# Reading a minibinder's interface with a carrier domain

The target is a carrier domain-containing protein from Actinomycetes. Its binding site is a mostly helical surface, with a nonpolar patch of valine, isoleucine, proline and phenylalanine bordered by acidic side chains. The binder, a 76-residue miniprotein, meets it with two helices. All structures and binding outcomes here come from computation rather than measurement.

Target sequence: MTTSDIASLTQDDLTAWCRQAVAELLEIPVADVDPAADFDRLGLDSALAVSLLIDIEERYGVDLPPEALFENPTLNAVSAYLHTAIQQQRGQ

Starting binder sequence: GPSPEEIIEKFEKIIEKLMPMLKDLKKRFRELKKKPDPDEETEEKIKRLKRQIRKVIEWIEEYEPEMPFLKRLLNQ

Predicted starting complex, target first:
């Protein structure tokens, strides 16, 4: 995936990818991964949440800080953080 | 922007969350390493735990070295 392709991704694109990644980590259907739910309600413990950020770094080349997991622990919030970080990192 | 005191409080809050997480990850890693003949699923879990531990250590190392220095500056 090129820098220009990554920069065109919307937050919805990122949320969809994160939902699939979490579905795989939790071994549940993607339809059961509510992007507005707190990680506790999803059963996504802190260890698996760290795996999500590692997977994000491998996929998008963005190293999200631990605040992304603690301040508002939902997939909508993570994807918003990611979208902002992609735009800032690529648009320098 | 945030004051030095606000920066210190943020770092302390983050470290307080990261340290028990690291302790839990290391415990899970030790438990899986005890298995004498791990299957493929267990080996994958071990690899994932190593990456998680490394990531959490990296975060701690970014925050913890700054804390003693910042606290000393505030006490001058």
């Amino acid at each position: 995936m090129t820098t220009s392709d990554i920069a065109s991704l919307t937050q919805d694109d990122l949320t969809a990818w994160c939902r699939q990644a979490v579905a795989e980590l939790l071994e549940i259907p993607v339809a059961d991964v509510d992007p507005a739910a707190d990680f506790d309600r999803l059963g996504l413990d802190s260890a698996l949440a760290v795996s999500l950020l590692i997977d994000i770094e491998e996929r998008y080349g963005v190293d999200l800080p631990p605040e992304a997991l603690f301040e508002n622990p939902t997939l909508n919030a993570v994807s918003a953080y990611l979208h902002t970080a992609i735009q800032q990192q690529r648009g320098q | 922007g945030p004051s030095p005191e606000e920066i210190i409080e943020k770092f302390e809050k983050i470290i307080e969350k990261l340290m028990p997480m690291l302790k839990d990850l290391k415990k899970r890693f030790r438990e899986l390493k005890k298995k004498p003949d791990p299957d493929e699923e267990t080996e994958e879990k071990i690899k994932r735990l190593k990456r998680q531990i490394r990531k959490v250590i990296e975060w701690i190392e970014e925050y913890e070295p700054e804390m003693p220095f910042l606290k000393r500056l505030l006490n001058q």

Each design mutates the baseline, meaning the best binder so far, and is compared with it.

## Contacts along the two helices

The first design puts phenylalanine in place of Arg51, a second-helix residue that rests on the target's Ile54 and forms a salt bridge with its Glu58. The mutation is predicted to reduce affinity greatly. No reliable bound arrangement emerges, perhaps because an aromatic ring suits this acidic border less than a flexible, positive side chain.

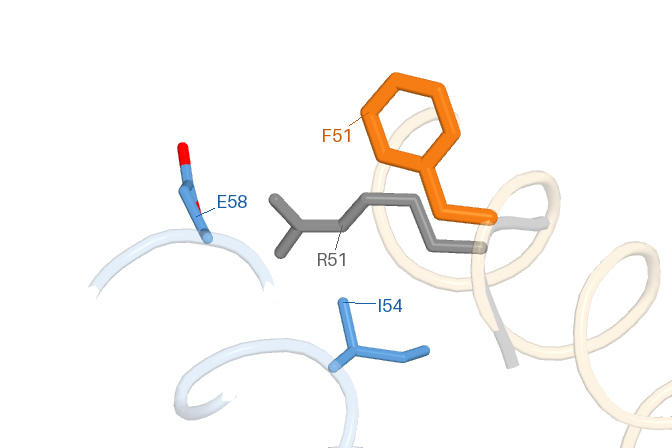
Phenylalanine in place of Arg51 near target Ile54 and Glu58, with the old side chain gray, the new one orange and target residues blue. Throughout, dashed lines are the polar contacts of just the one model drawn; the text follows the consensus of the predictions, so the two can differ.

Next comes tryptophan in place of Tyr63, which lies against the target's Pro66 and hydrogen-bonds to its Glu67. In predicted binding, the baseline has the advantage. Tryptophan only grazes Glu67, suggesting that tyrosine's shape and hydroxyl fit better here.

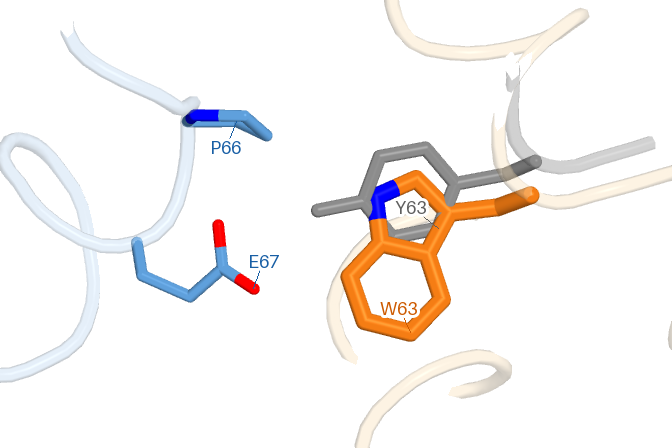
Tryptophan in place of Tyr63, with target Pro66 and Glu67.

On the first helix, histidine in place of Leu18 comes with alanine in place of Arg28. The leucine contacts the target's Pro66 and Phe70, and the arginine pairs with its Asp45. Once both are introduced, the modelled interaction weakens sharply. The binder's position becomes uncertain, and either mutation could be responsible.

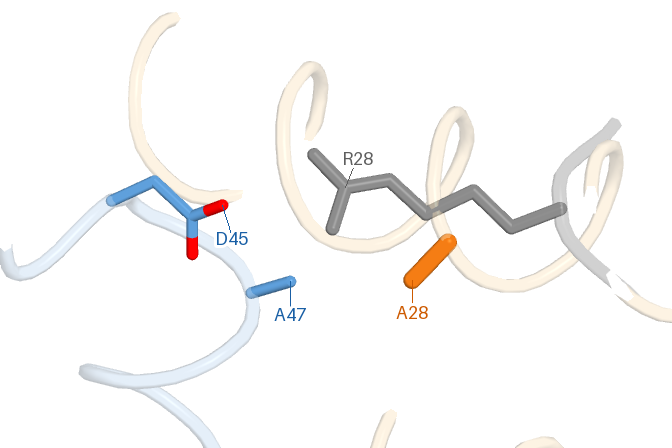
Alanine in place of Arg28, laid onto the earlier design's pose, with target Asp45 and Ala47.

Another design has leucine in place of first-helix Phe29 and threonine in place of the loop residue Asp39, neither of which steadily touches the target. Predicted binding is about the same as the baseline's. The replacements also stay off the interface, which probably explains the tolerance.

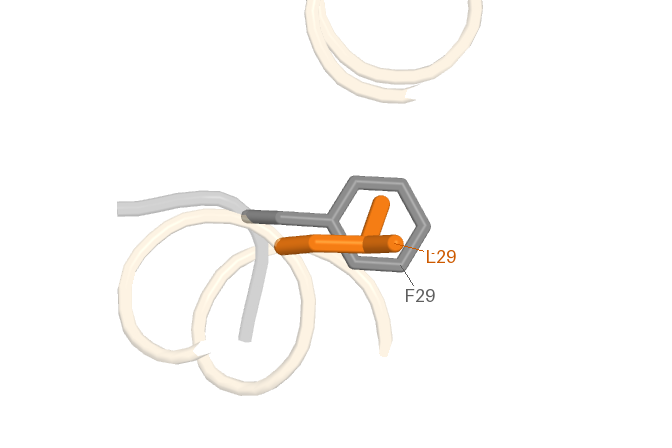
Leucine in place of Phe29, with no target residue close enough to draw.

Leucine in place of Lys10 is then paired with aspartate in place of Lys17. On the first helix, Lys10 forms a salt bridge with the target's Glu67, while Lys17 leans on its Phe70. The pair is predicted to lower affinity greatly, leaving no dependable pose. Making the binder more negative plausibly hurts against an acidic surface, though the two effects cannot be separated.

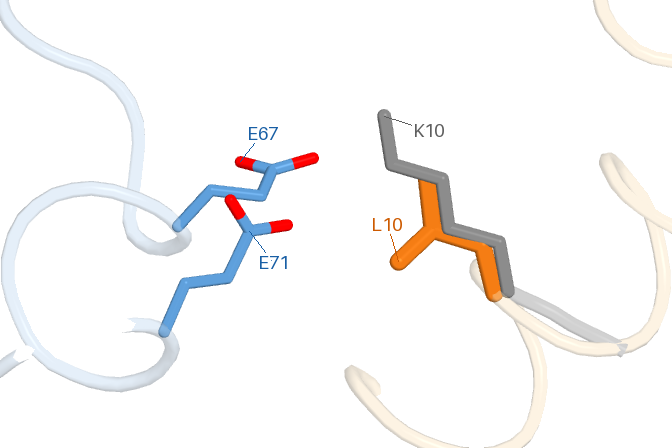
Leucine in place of Lys10, laid onto the earlier design's pose, with target Glu67 and Glu71.

## The nonpolar patch and its flanks

Glutamine in place of Leu18 changes only the side chain nestled against the target's Pro66 and Phe70. The computed comparison favors the baseline by a wide margin, and the complex is poorly defined. Together with the histidine design, this suggests that polar groups are costly here, where the partners offer no side-chain hydrogen bonds.

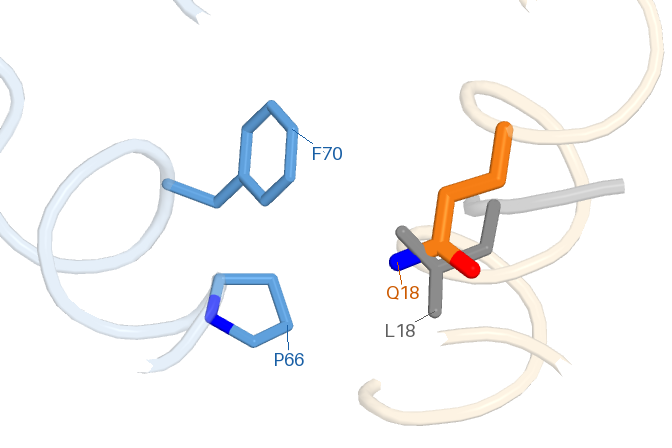
Glutamine in place of Leu18, with target Pro66 and Phe70.

One turn along, phenylalanine in place of Met21 alters a residue spanning the target's Ser46, Val50 and Phe70. The modelled interaction weakens. The ring keeps Ser46 and Val50 and reaches Ala47 but loses Phe70, while the binder's Val56 slips off Val50. Flexible methionine probably follows this surface better.

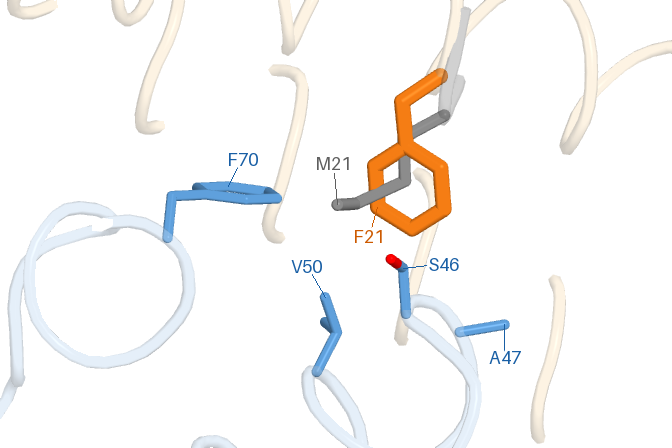
Phenylalanine in place of Met21, with target Ser46, Ala47, Val50 and Phe70.

The next design combines valine in place of Arg28, the partner of target Asp45, with threonine in place of Lys55. That second-helix lysine lies across the target's Val50 and Ile54 and forms salt bridges with its Glu57 and Asp63. Predicted binding is far weaker than the baseline's, with no convincing docking. Short, neutral side chains presumably cannot supply the lost reach and charge.

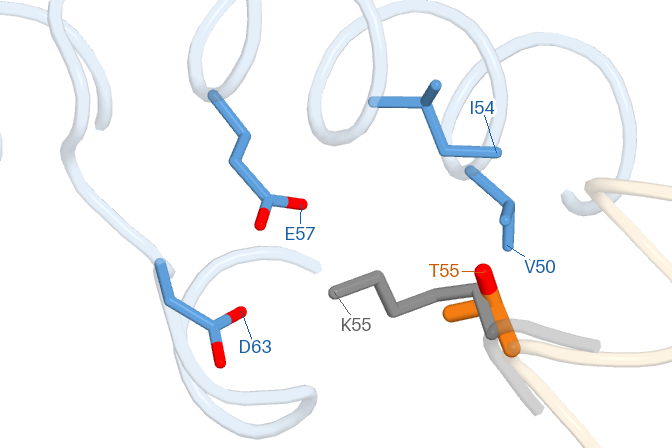
Threonine in place of Lys55, with target Val50, Ile54, Glu57 and Asp63.

## Around the acidic border

Arginine in place of Glu41 reverses a second-helix charge that sits close to the target's Glu27. This mutation is predicted to enhance affinity. Arg41 forms a salt bridge with Glu27, so a likely repulsion becomes an attraction. The design becomes the baseline.

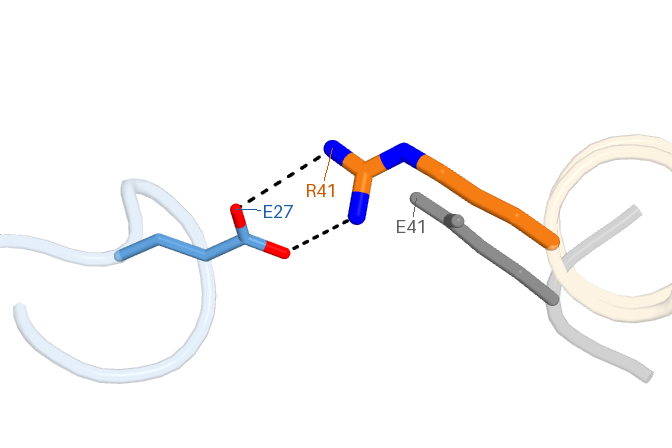
Arginine in place of Glu41, with target Glu27.

Tryptophan in place of Arg28 changes the binder's partner for target Asp45, this time alone. The baseline has the advantage in computed binding. Tryptophan merely brushes the target's Ala47, apparently a poor exchange for the salt bridge.

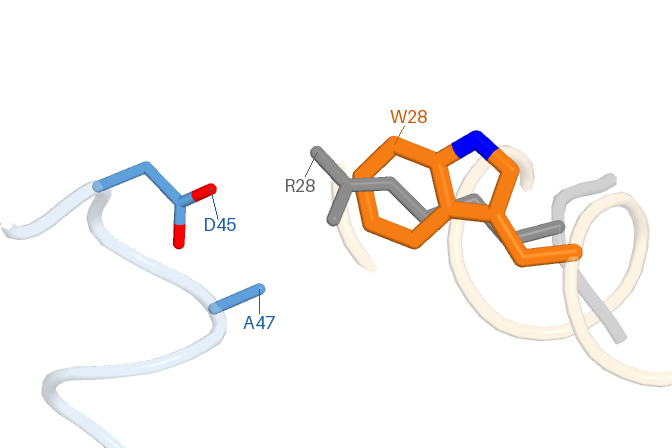
Tryptophan in place of Arg28, with target Asp45 and Ala47.

Histidine in place of Lys10, which pairs with the target's Glu67, arrives with threonine in place of Leu49, a second-helix residue without steady target contact. With both introduced, the predicted interaction strengthens. His10 rests on Glu67 and hydrogen-bonds to it, while Thr49 stays off the interface. The contacts do not clearly explain the gain, and neither mutation is tested alone. Both enter the baseline.

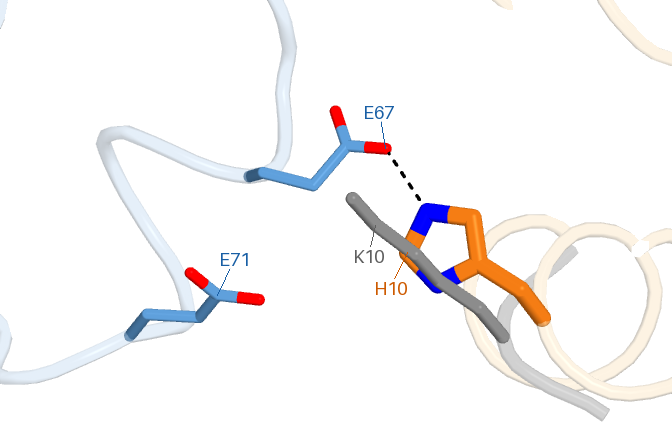
Histidine in place of Lys10, with target Glu67 and Glu71.

Methionine in place of Ile14 changes a first-helix residue touching the target's Pro66, Glu67 and Phe70. Predicted binding stays about level with the baseline's. Methionine keeps the same partners, so either nonpolar shape seems to serve. Ile14 is retained.

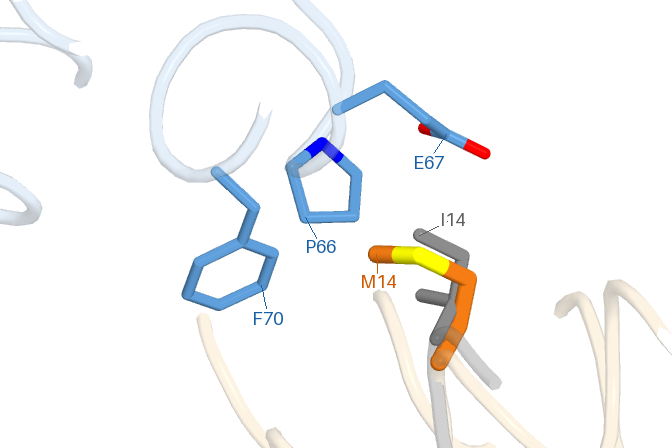
Methionine in place of Ile14, with target Pro66, Glu67 and Phe70.

Arginine in place of the binder's Glu58 reverses a second-helix charge that has no steady partner on the target. The mutation is predicted to be affinity-neutral. A salt bridge forms with the target's Glu57, but the one between binder Arg28 and target Asp45 disappears, possibly cancelling the benefit. The baseline stands.

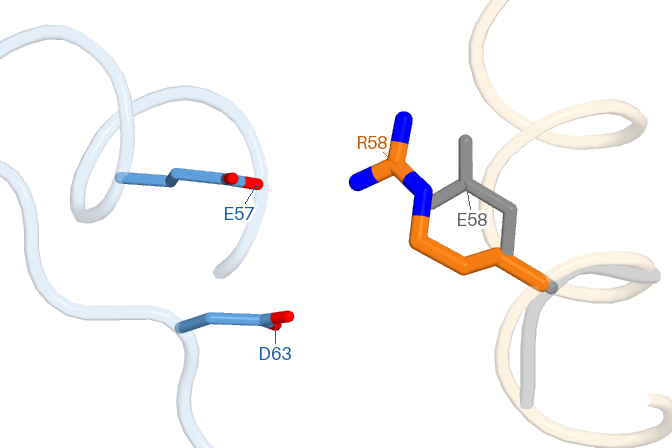
Arginine in place of binder Glu58, with target Glu57 and Asp63.

## Facing Phe70, Ile54 and Val50

Leucine in place of Lys17 changes the side chain leaning on the target's Phe70. The prediction strongly favors the baseline, and the variant finds no trustworthy pose. Leucine would ordinarily suit an aromatic neighbor, and the contacts do not explain this result.

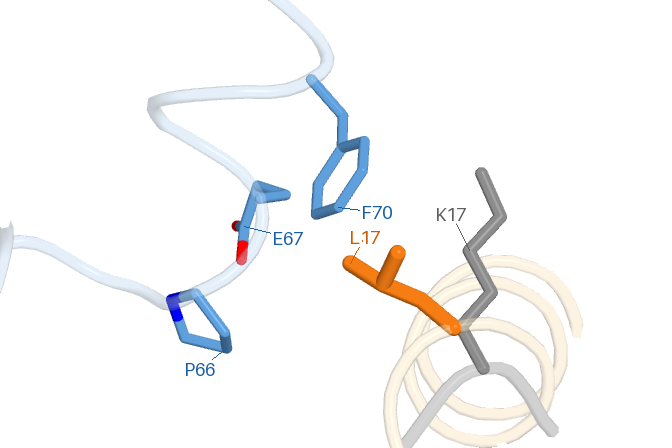
Leucine in place of Lys17, with target Pro66, Glu67 and Phe70.

Phenylalanine in place of Arg51 returns, now with valine in place of Tyr63. The old residues contact the target's Ile54 and Glu58, and its Pro66 and Glu67, respectively. The modelled interaction weakens greatly, and the binder's placement is unresolved. Phe51 does this much alone, so the design says little about valine.

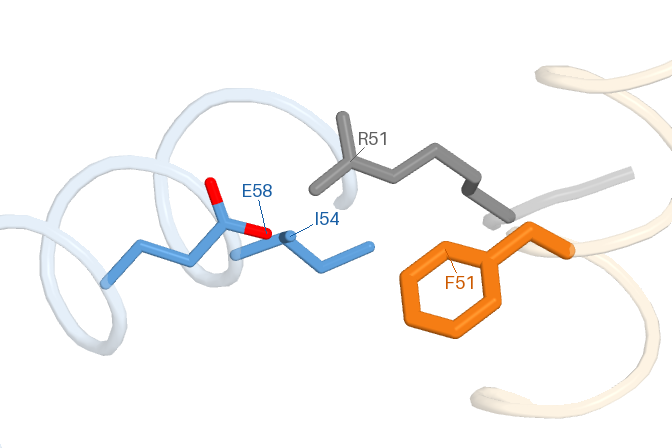
Phenylalanine in place of Arg51, with target Ile54 and Glu58.

The next design has glycine in place of Lys17, lysine in place of Arg48 and alanine in place of Gln52. Lys17 touches the target's Phe70, and Arg48, on the second helix, touches its Leu48. Nearby Gln52 rests on the target's Ala47 and Val50, hydrogen-bonding to the Ala47 backbone and to Ser51. Predicted binding is far weaker than the baseline's.

Gly17 hardly reaches Phe70, Lys48 meets the target's Leu25, and Ala52 keeps only Val50. The binder's Ile14 and Leu18 both lose the target's Pro66. Glycine may loosen the first helix, but no single cause is isolated.

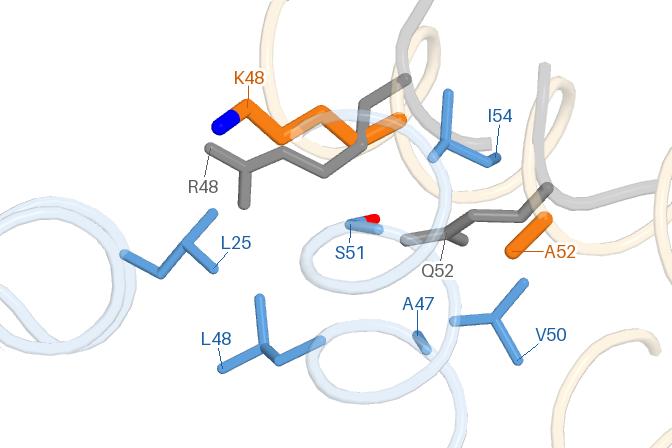
Alanine in place of Gln52 and lysine in place of Arg48, with target Leu25, Ala47, Leu48, Val50, Ser51 and Ile54.

Leucine in place of Lys17 and alanine in place of Gln52 now join isoleucine in place of the binder's Leu25. The lysine contacts target Phe70, the glutamine bonds to target Ala47 and Ser51, and first-helix Leu25 only skims Ala47. This combination is predicted to enhance affinity, and it becomes the baseline.

Leu17 sits on the target's Phe70, Ile25 on its Ser46 and Ala47, and Ala52 on its Val50. New salt bridges link binder Lys45 to target Glu27 and binder Arg48 to target Asp55. The smaller residue at 52 may let the helices settle differently. Since Leu17 alone fares so poorly, its effect evidently depends on the accompanying mutations.

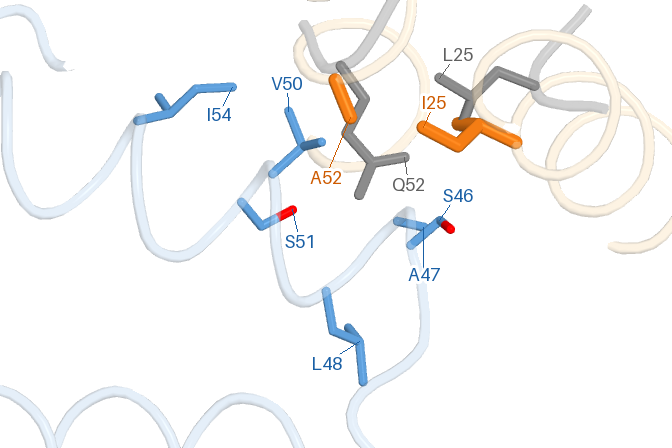
Alanine in place of Gln52 and isoleucine in place of binder Leu25, with target Ser46, Ala47, Leu48, Val50, Ser51 and Ile54.

Alanine in place of Arg51, now touching just the target's Ile54, is paired with glutamate in place of Tyr63, which contacts its Pro66 and hydrogen-bonds to its Glu67. In predicted binding, the advantage goes to the baseline. Ala51 scarcely meets Ile54, and Glu63 brings a like charge close to Glu67. Lost packing and repulsion could both contribute.

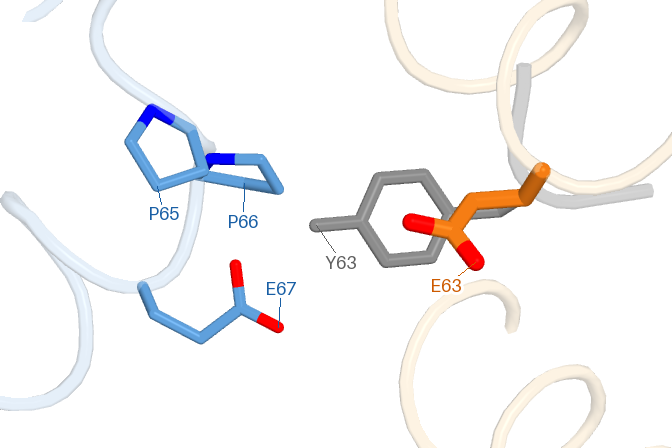
Glutamate in place of Tyr63, with target Pro65, Pro66 and Glu67.

## The whole interface

The best design carries His10, Leu17, Ile25, Arg41, Thr49 and Ala52. It is predicted to bind far better than the starting binder, with a confidently modelled interface.

Final binder sequence: GPSPEEIIEHFEKIIELLMPMLKDIKKRFRELKKKPDPDERTEEKIKRTKRAIRKVIEWIEEYEPEMPFLKRLLNQ

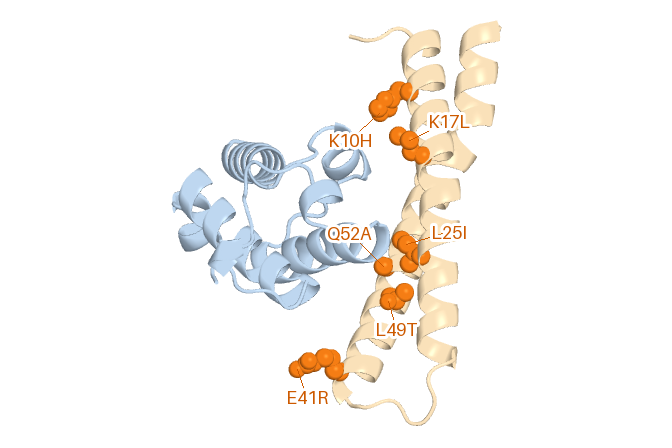
The final complex, with the target pale blue, the binder pale orange and side chains that differ from the start as orange spheres.

The predictions favor nonpolar coverage of the target's Val50, Pro66 and Phe70. Binder Leu18, flexible Met21 and isoleucine or methionine at 14 supply it, alongside Val56 and Trp59, which are never varied. Leu17, Ile25 and Ala52 are favored as a set.

Around that center, the predictions favor long, positive side chains at binder positions 41, 45, 48, 51 and 55, with the clearest gain from Arg41 facing target Glu27. The target's Glu67 is well served by hydrogen bonds from binder His10 and Tyr63. They disfavor polar residues at 18, phenylalanine at 21 or 51, tryptophan at 28 or 63, leucine at 17 on its own, and acidic side chains facing the target's acidic border.